# An antibody Fv against an actinomycete sugar phosphate isomerase/epimerase

The binder covers a surface made mostly of loops on a sugar phosphate isomerase/epimerase from Actinomycetes. Acidic side chains lie there among prolines and other nonpolar residues. Every structure here is computed rather than measured, as is every judgment of whether a replacement strengthens, weakens or preserves binding.

Target: MSHKNSQVKPPLNRRVLTIGIRADAFAPEDLPPEFATVEELAAQMDRAWPALQAAGIDGEQCRIGLDPDEAEAELRRRFDGHSFGVALIGGGIRNVPENTVLFERIVNVLIDLQPGIRLSFNTHPSNALEALQRWLDR

Starting Fv: VH: QVQLQQSGPRLVRPSQTLSLTCAISGDSVSSRYARWNWIRQSPSRGLEWLGYTYYSSRWNNDYAVSVKSRITVNPDTSRNQFTLQLNSVTPEDTALYYCARLNMYILLKYWGQGTLVTVSS VL: QSALTQPASVSGSPGQSITISCTGTSSDKVKLDFLSWYQQHPDKAPKVLLYYVTNRVSGVSSRFSGSKSGNTASLTISGLQAEDQADYHCSSRVSGYSLVFGGGTKLTVL

Predicted complex (target, then binder):
């Protein structure tokens, strides 16, 4: 379901920034449980981006660590010379209480760098396109 | 690889304190995303969550209402372990006790071997 | 009393599919979205099979699948095998990271 009936303003442009935790930022015991190794998670992340591009998504993938200062630096680097209308924030950031300070930093940095950016949230790696389309189909 | 090794007495008298220890290898008791749990199992009650300890800016605990007045779960960073103390035990506290690591995905992947504790005179 | 209710026992024949239910109280007490399933063989610690209702833990057979509808989560085991004979427990959080377990279901493979 899209947000087409909302009074929230549409995205400033159609460029997308996906934000997710880098696979090697996880200790093996902290990996999402469907993955046995960091390499498996990294391969899934590597496959996800070309799939979005094949579906017509234009933008960039921003892979962050767990430290809020490092995540801010990486976000600022991605915005240097670029703008994005939609940022997709992954569930590993958003749904984990231990990452609340990280999530808070990311949201405020995005607000500073791109006032009016739309935030999109997927519930699983496989539904990222559906999540983005809720804003992009407006 | 995370492994949990339990130790402690297997027979405790009523009104005494049940004390068990869970030693951790392959992880730190102060690990950012871990909660270190005690769970017990009996034929009449099935699996029963008792409580955990974890580190987030400081040491924190949460305990099941049924045992909250009697339970303490303590970390020991120098030995990389955590302990269960259950005060004023009765025969109803007889159970197989497990320690386990709860991760950020709300599941218990790593369990200790279990310790059958009998509370009897 | 447990906030998660399971049938005490279920049985099936090799090759069949069986389903084990886990029913919660009202959604404001138990969040089924965070429900996990554990398998426990005799004299062993429980082993996690699924988390977040449907997500299979690495190394778990695709014969194990999960779903939910309303206040009931279900574990389905297809192609039932003798080694599937075990106790099965559902678990979810009540508040924060406080946990609750269902009463357990003994699966017998006939």
């Amino acid at each position: 379901m899209s947000h087409k009936n909302s009074q929230v303003k549409p995205p400033l442009n159609r460029r997308v920034l996906t934000i997710g935790i880098r696979a090697d930022a996880f200790a093996p015991e902290d990996l999402p449980p469907e993955f046995a190794t960091v390499e498996e998670l990294a391969a899934q992340m590597d496959r996800a981006w070309p799939a979005l591009q094949a579906a017509g998504i234009d933008g960039e993938q921003c892979r962050i660590g767990l430290d809020p200062d490092e995540a801010e630096a990486e976000l600022r680097r991605r915005f240097d010379g670029h703008s994005f209308g939609v940022a997709l924030i992954g569930g590993g950031i958003r749904n984990v209480p231990e990452n609340t300070v990280l999530f808070e930093r990311i949201v405020n940095v995005l607000i500073d760098l791109q006032p009016g950016i739309r935030l999109s949230f997927n519930t699983h790696p496989s539904n990222a396109l559906e999540a983005l389309q809720r804003w992009l189909d407006r | 690889q995370v492994q949990l090794q339990q130790s402690g007495p297997r027979l405790v008298r009523p009104s005494q304190t049940l004390s068990l220890t869970c030693a951790i290898s392959g992880d730190s008791v102060s690990s950012r995303y871990a909660r270190w749990n005690w769970i017990r199992q009996s034929p009449s009650r099935g699996l029963e969550w008792l409580g955990y300890t974890y580190y987030s800016s400081r040491w924190n605990n949460d305990y099941a209402v049924s045992v909250k007045s009697r339970i303490t779960v303590n970390p020991d960073t120098s030995r990389n372990q955590f302990t269960l103390q259950l005060n004023s035990v009765t025969p109803e506290d007889t159970a197989l006790y497990y320690c386990a690591r709860l991760n950020m995905y709300i599941l218990l992947k790593y369990w200790g071997q279990g310790t059958l504790v009998t509370v009897s005179s | 009393q447990s906030a998660l209710t399971q049938p005490a026992s279920v049985s099936g024949s090799p090759g069949q599919s069986i389903t084990i239910s886990c029913t919660g109280t009202s959604s404001d007490k138990v969040k089924l979205d965070f429900l996990s399933w554990y398998q426990q063989h005799p004299d062993k610690a429980p082993k996690v099979l699924l988390y977040y209702v449907t997500n299979r833990v690495s190394g778990v057979s695709s014969r194990f699948s999960g779903s939910k509808s309303g206040n009931t989560a279900s574990l389905t085991i297809s192609g039932l095998q003798a080694e599937d004979q075990a106790d099965y427990h559902c678990s979810s959080r009540v508040s924060g990271y406080s946990l609750v377990f269902g009463g357990g279901t003994k699966l017998t493979v006939l």

Binder residues carry H: for the heavy chain or L: for the light chain, and target residues have no prefix. Numbering is sequential along each chain rather than by an antibody scheme. Each step modifies the parent, meaning the best design so far.

## Around Glu29, Pro33 and Pro97

Step 1. On the matter of H:Arg101 to Lys with L:Arg56 to Asn, predicted binding is essentially unaffected. In CDR-H3, H:Arg101 forms a salt bridge with Asp30 and a hydrogen bond to the Glu29 backbone, whereas lysine only grazes these residues. The CDR-L2 position stays marginal near Glu34, and L:Ser58 loses contact with Ala36. The contacts do not explain why these losses cost so little. The starting design remains the parent.

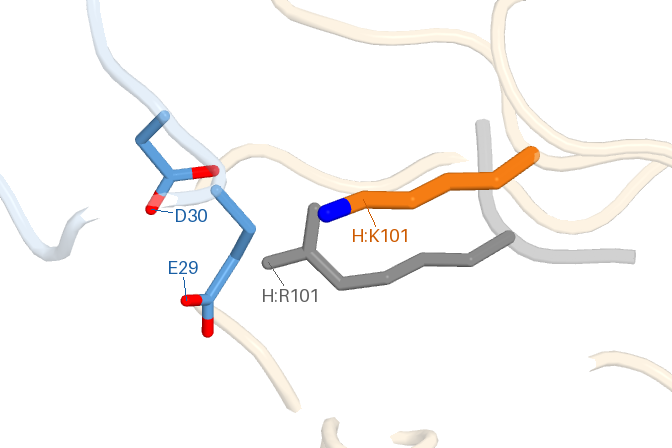
H:Arg101 to Lys beside Glu29 and Asp30, with the old side chain gray, the new one orange and target residues blue. Dashes in these pictures mark polar contacts in a single prediction; a bond that most other predictions lack is treated as absent in the text.

Step 2. The variant with H:Tyr110 to Phe and L:Tyr97 to Lys shows far poorer predicted binding and is dropped. In the parent, H:Tyr110 lies against Glu29, and L:Tyr97 of CDR-L3 rests on Pro97. The variant cannot be placed reliably on the target. Aromatic rings pair well with proline, so losing that pairing is a plausible cause, though the missing H:Tyr110 hydroxyl may also matter.

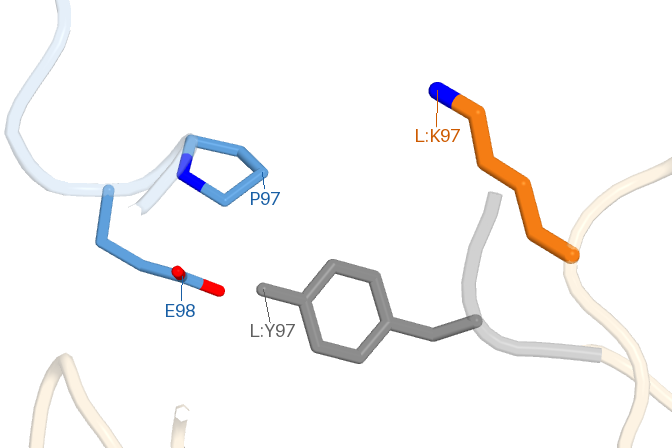
L:Tyr97 to Lys, with Pro97 and Glu98.

Step 3. If H:Asp27 to Asn and H:Tyr105 to Lys are introduced, the computed verdict is severe impairment, so the parent stands. H:Asp27 sits near the like-charged Glu29, while H:Tyr105 in CDR-H3 covers Leu31, Pro32 and Pro33. No dependable model of the new complex emerges. Removing a repulsion seems benign, which casts suspicion on putting a charged lysine over a nonpolar patch.

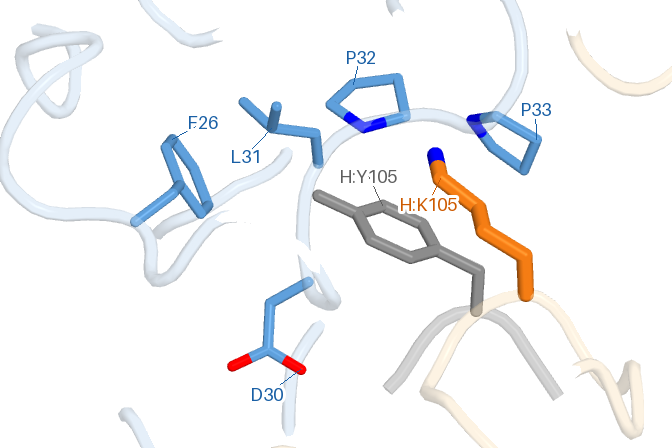
H:Tyr105 to Lys, with Phe26 and Asp30 through Pro33.

Step 4. For H:Asn103 to Arg with L:Tyr97 to Leu, the predicted effect on binding is strongly unfavorable, and neither is kept. The parent's H:Asn103 only brushes Pro33, and the variant's contacts are too uncertain to read. Arginine may crowd CDR-H3, or leucine may replace the ring on Pro97 poorly. The second reading agrees with step 2, although neither step isolates L:Tyr97.

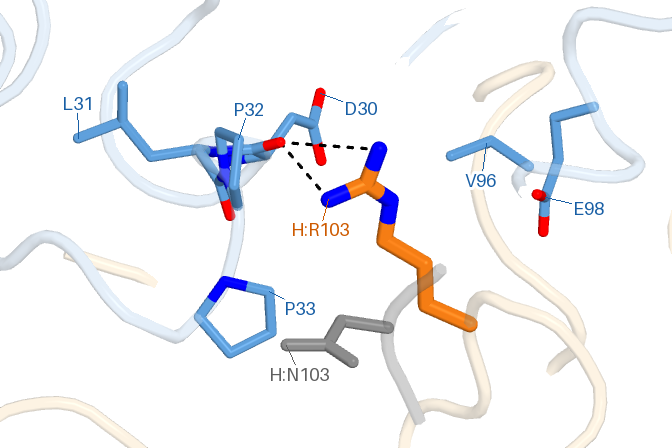
H:Asn103 to Arg, with Asp30 through Pro33, Val96 and Glu98.

## The loop from Leu31 to Ala36

Step 5. The L:Ser58 to Val variant is expected to bind about as well as the parent and is not adopted. Either residue at this CDR-L2 position touches Glu34, Phe35 and Ala36 and hydrogen-bonds to Pro33. That bond joins backbone to backbone, which probably explains why the side chain can change.

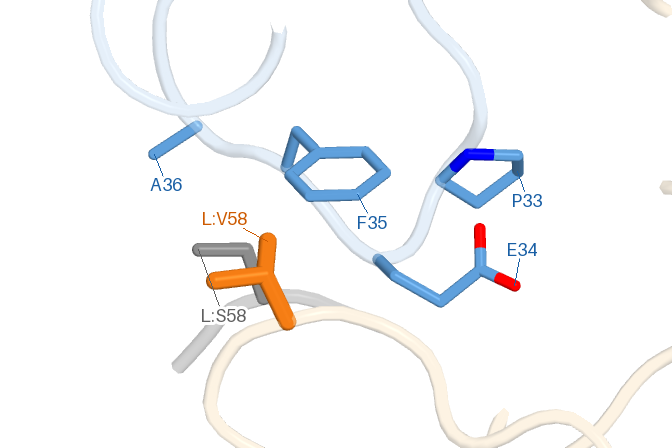
L:Ser58 to Val, with Pro33, Glu34, Phe35 and Ala36.

Step 6. With H:Tyr105 to Phe, the modelled binder holds the target about as tightly as before. Phenylalanine covers the same Leu31, Pro32 and Pro33, suggesting that the ring does the work and the hydroxyl is dispensable. The parent keeps tyrosine.

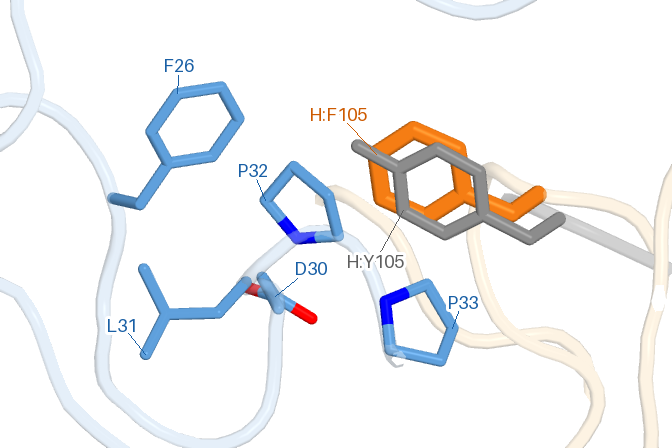
H:Tyr105 to Phe, with Phe26 and Asp30 through Pro33.

## The heavy chain over Glu98, Val96 and Pro33

Step 7. As for H:Ser56 to Lys with H:Lys109 to Leu, predicted binding improves, and this variant becomes the parent. H:Ser56 in CDR-H2 has no lasting target contact, but lysine reaches Glu98, joining H:Arg35 in pairing with that carboxylate. Neither H:Lys109 nor H:Leu109 steadily touches the target.

Elsewhere, H:Met104 gains contact with Glu98, L:Phe34 meets Pro97, and H:Tyr105 trades Leu31 for Val96. H:Tyr33 loses Val96 and its hydrogen bond to Asn99. The new salt bridge is the most direct explanation, but the leucine may contribute indirectly.

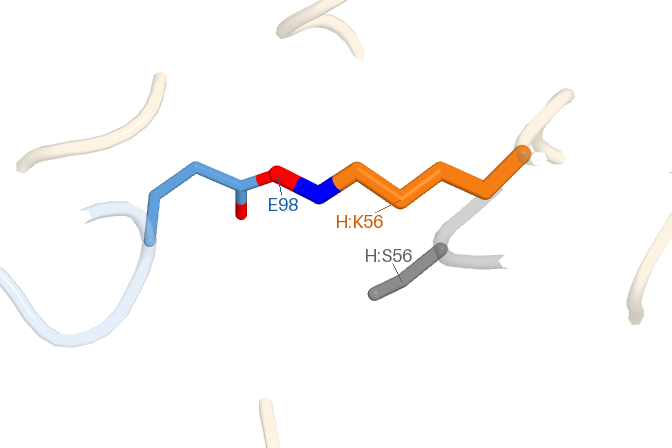
H:Ser56 to Lys, with Glu98.

Step 8. The H:Met104 to Asn variant shows much weaker computed binding and is discarded. This CDR-H3 methionine spans Asp30, Val96 and Glu98, while the shorter, polar asparagine retains only Val96. L:Phe34 leaves Pro97 and L:Tyr97 loses a hydrogen bond to the Glu98 backbone, although H:Tyr33 regains its bond to Asn99. A long nonpolar side chain seems necessary to fill the space between the two target segments.

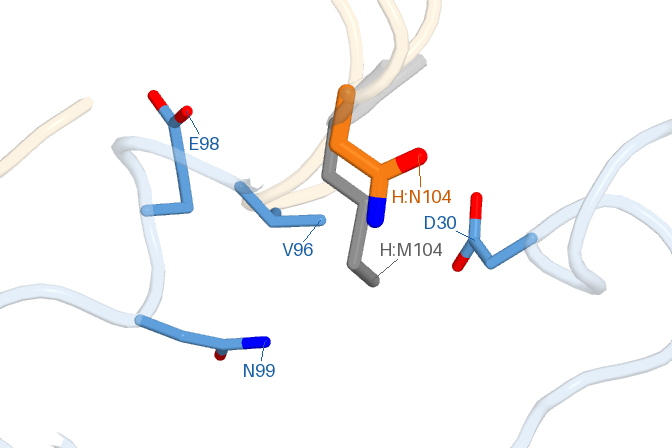
H:Met104 to Asn, with Asp30, Val96, Glu98 and Asn99.

Step 9. If H:Leu107 to Val is introduced, the prediction is improved binding, and the replacement is carried forward. Both side chains touch Pro33, but with valine H:Leu109 also reaches that proline, while H:Met104 loses Asp30. The smaller residue may let CDR-H3 settle more closely around Pro33.

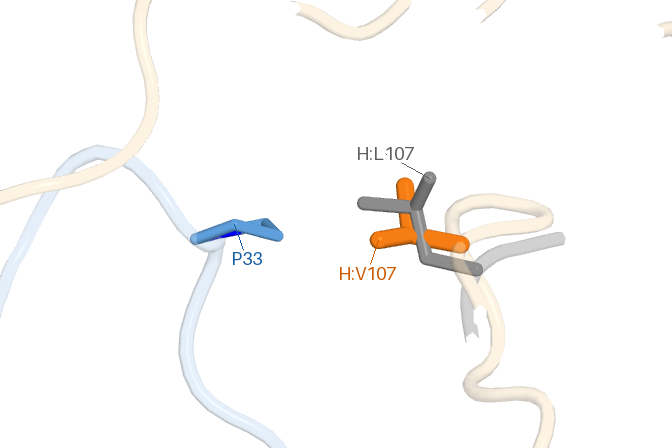
H:Leu107 to Val, with Pro33.

## The acidic side chains across the site

Step 10. For H:Arg35 to Leu with L:Tyr51 to Arg, the computed effect on binding is highly unfavorable, and the parent is unchanged. H:Arg35 in CDR-H1 pairs with Glu98, and the framework residue L:Tyr51 lies on Pro33 while hydrogen-bonding to Glu34. The variant yields no trustworthy arrangement. Leucine cannot form the salt bridge and arginine lacks the aromatic ring, so either could be responsible.

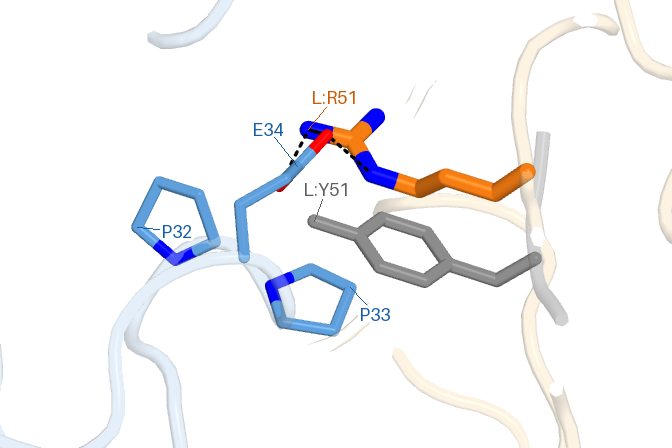
L:Tyr51 to Arg, with Pro32, Pro33 and Glu34.

Step 11. With L:Asn55 to Ile and L:Arg93 to Val, the binder is predicted to hold the target more tightly, and both enter the parent. In CDR-L2, isoleucine lies against Glu34, which asparagine only skims, and L:Tyr51 also closes against that glutamate. In CDR-L3, valine gives up the arginine's faint contact with Pro97. Better packing around Glu34 may explain the gain, but the two effects are not separated.

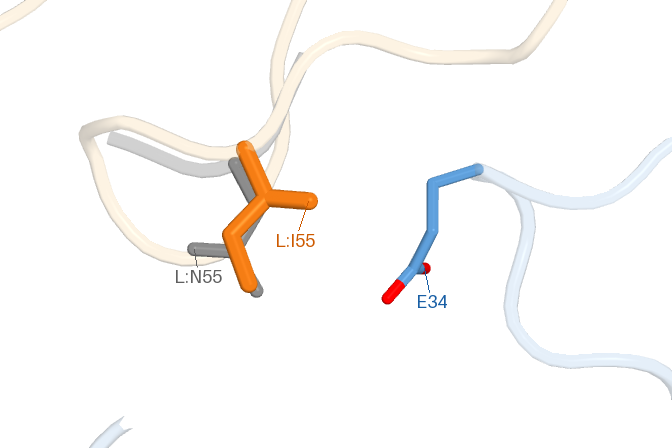
L:Asn55 to Ile, with Glu34.

Step 12. On the matter of H:Tyr33 to Phe with H:Val107 to Ile, predicted binding suffers, so both are set aside. The CDR-H1 ring still touches Asp30, Leu66 and Glu98, and isoleucine still meets Pro33. H:Arg32 even gains a hydrogen bond to the Leu66 backbone, and H:Met104 recovers Asp30. These contacts do not explain the decline, though a penalty for bulk beyond H:Val107 would agree with step 9.

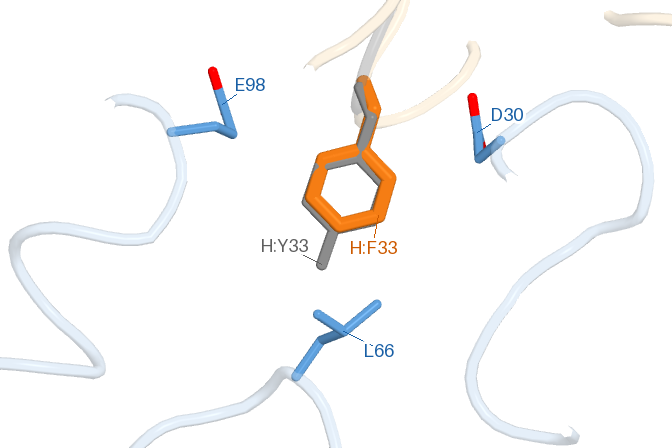
H:Tyr33 to Phe, with Asp30, Leu66 and Glu98.

Step 13. The variant with H:Arg32 to Ser and L:Ile55 to Arg shows roughly unchanged predicted binding and is not retained. H:Arg32 lightly touches Asp67 and Glu98, and serine brushes only the latter. L:Arg55 keeps the packing against Glu34 and adds a salt bridge, while L:Ser58 loses that residue. The new ion pair may do little more than repay the cost of displacing water.

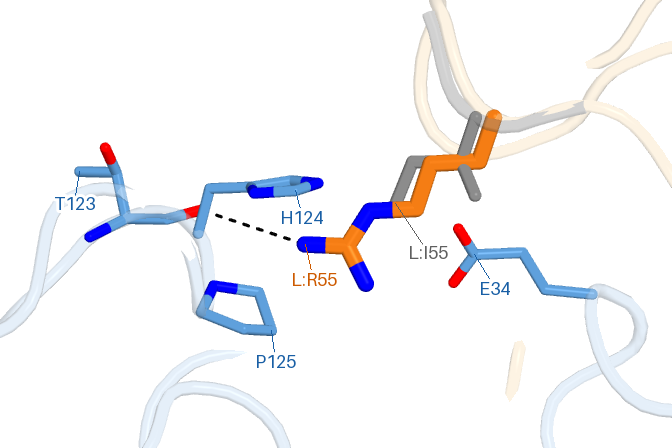
L:Ile55 to Arg, with Glu34, Thr123, His124 and Pro125.

Step 14. If H:Arg101 to His and L:Tyr51 to Leu are introduced, binding is expected to fall sharply, and the parent stays. Histidine loses the Asp30 salt bridge and the bond to the Glu29 backbone. Leucine keeps Pro33 but gives up Glu34. H:Met104 also leaves Phe26, and H:Val107 and H:Leu109 leave Pro33. Since step 1 tolerates losing the same arginine contacts, the missing tyrosine or the loss of positive charge seems the likelier cause.

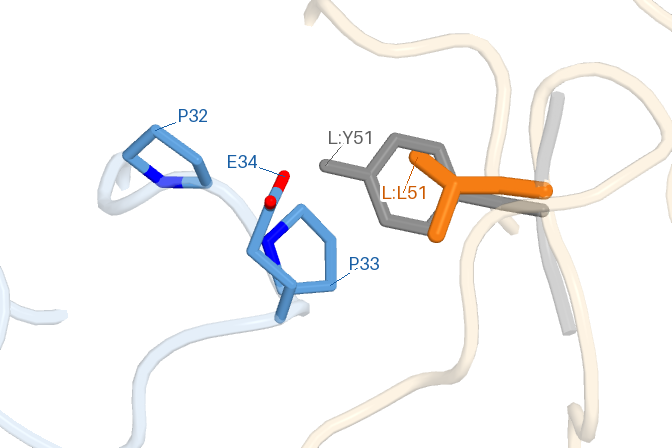
L:Tyr51 to Leu, with Pro32, Pro33 and Glu34.

Step 15. The variant with H:Gly26 to His and H:Arg35 to Lys is predicted to associate far less readily than the parent and is dropped. Histidine, like glycine, scarcely reaches Glu29. H:Lys35 preserves a salt bridge to Glu98, but H:Lys56 and H:Met104 lose that residue, and L:Phe34 loses Pro97. Arginine's reach may organize this cluster, or CDR-H1 may need glycine's flexibility.

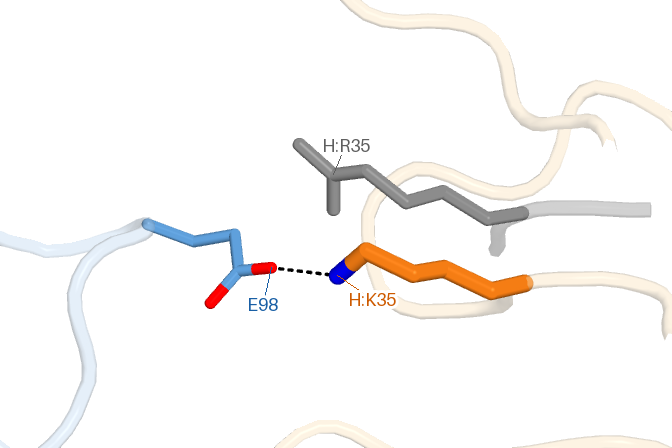
H:Arg35 to Lys, with Glu98.

## The whole interface

The best design is the step 11 variant, with far better predicted binding than the start. It carries H:Ser56 to Lys, H:Leu107 to Val, H:Lys109 to Leu, L:Asn55 to Ile and L:Arg93 to Val.

Final Fv: VH: QVQLQQSGPRLVRPSQTLSLTCAISGDSVSSRYARWNWIRQSPSRGLEWLGYTYYKSRWNNDYAVSVKSRITVNPDTSRNQFTLQLNSVTPEDTALYYCARLNMYIVLLYWGQGTLVTVSS VL: QSALTQPASVSGSPGQSITISCTGTSSDKVKLDFLSWYQQHPDKAPKVLLYYVTIRVSGVSSRFSGSKSGNTASLTISGLQAEDQADYHCSSVVSGYSLVFGGGTKLTVL

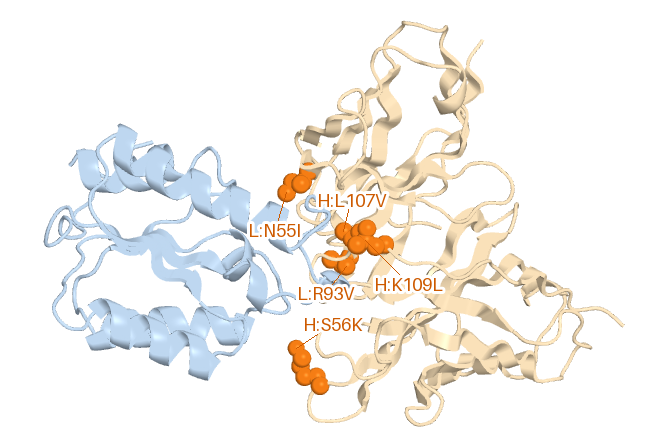
The final complex, with the target pale blue, the binder pale orange and side chains that differ from the start as orange spheres.

The predictions favor positive charge at Glu98, supplied by H:Arg35 and H:Lys56, beside a long nonpolar H:Met104 that reaches Phe26 and Val96. Around Pro33 they favor an aromatic ring like H:Tyr105 and a compact H:Val107, with H:Leu109 alongside. Paired replacements give less certain support for L:Tyr51 and L:Ile55 at Glu34, L:Tyr97 at Pro97, and a basic residue like H:Arg101 near Asp30.

They argue against a short polar substitute for H:Met104 and, more tentatively, against stripping aromatic rings from the prolines or enlarging H:Val107. Although this surface is acidic, added positive charge is not reliably rewarded, and the favored designs combine salt bridges with close nonpolar packing.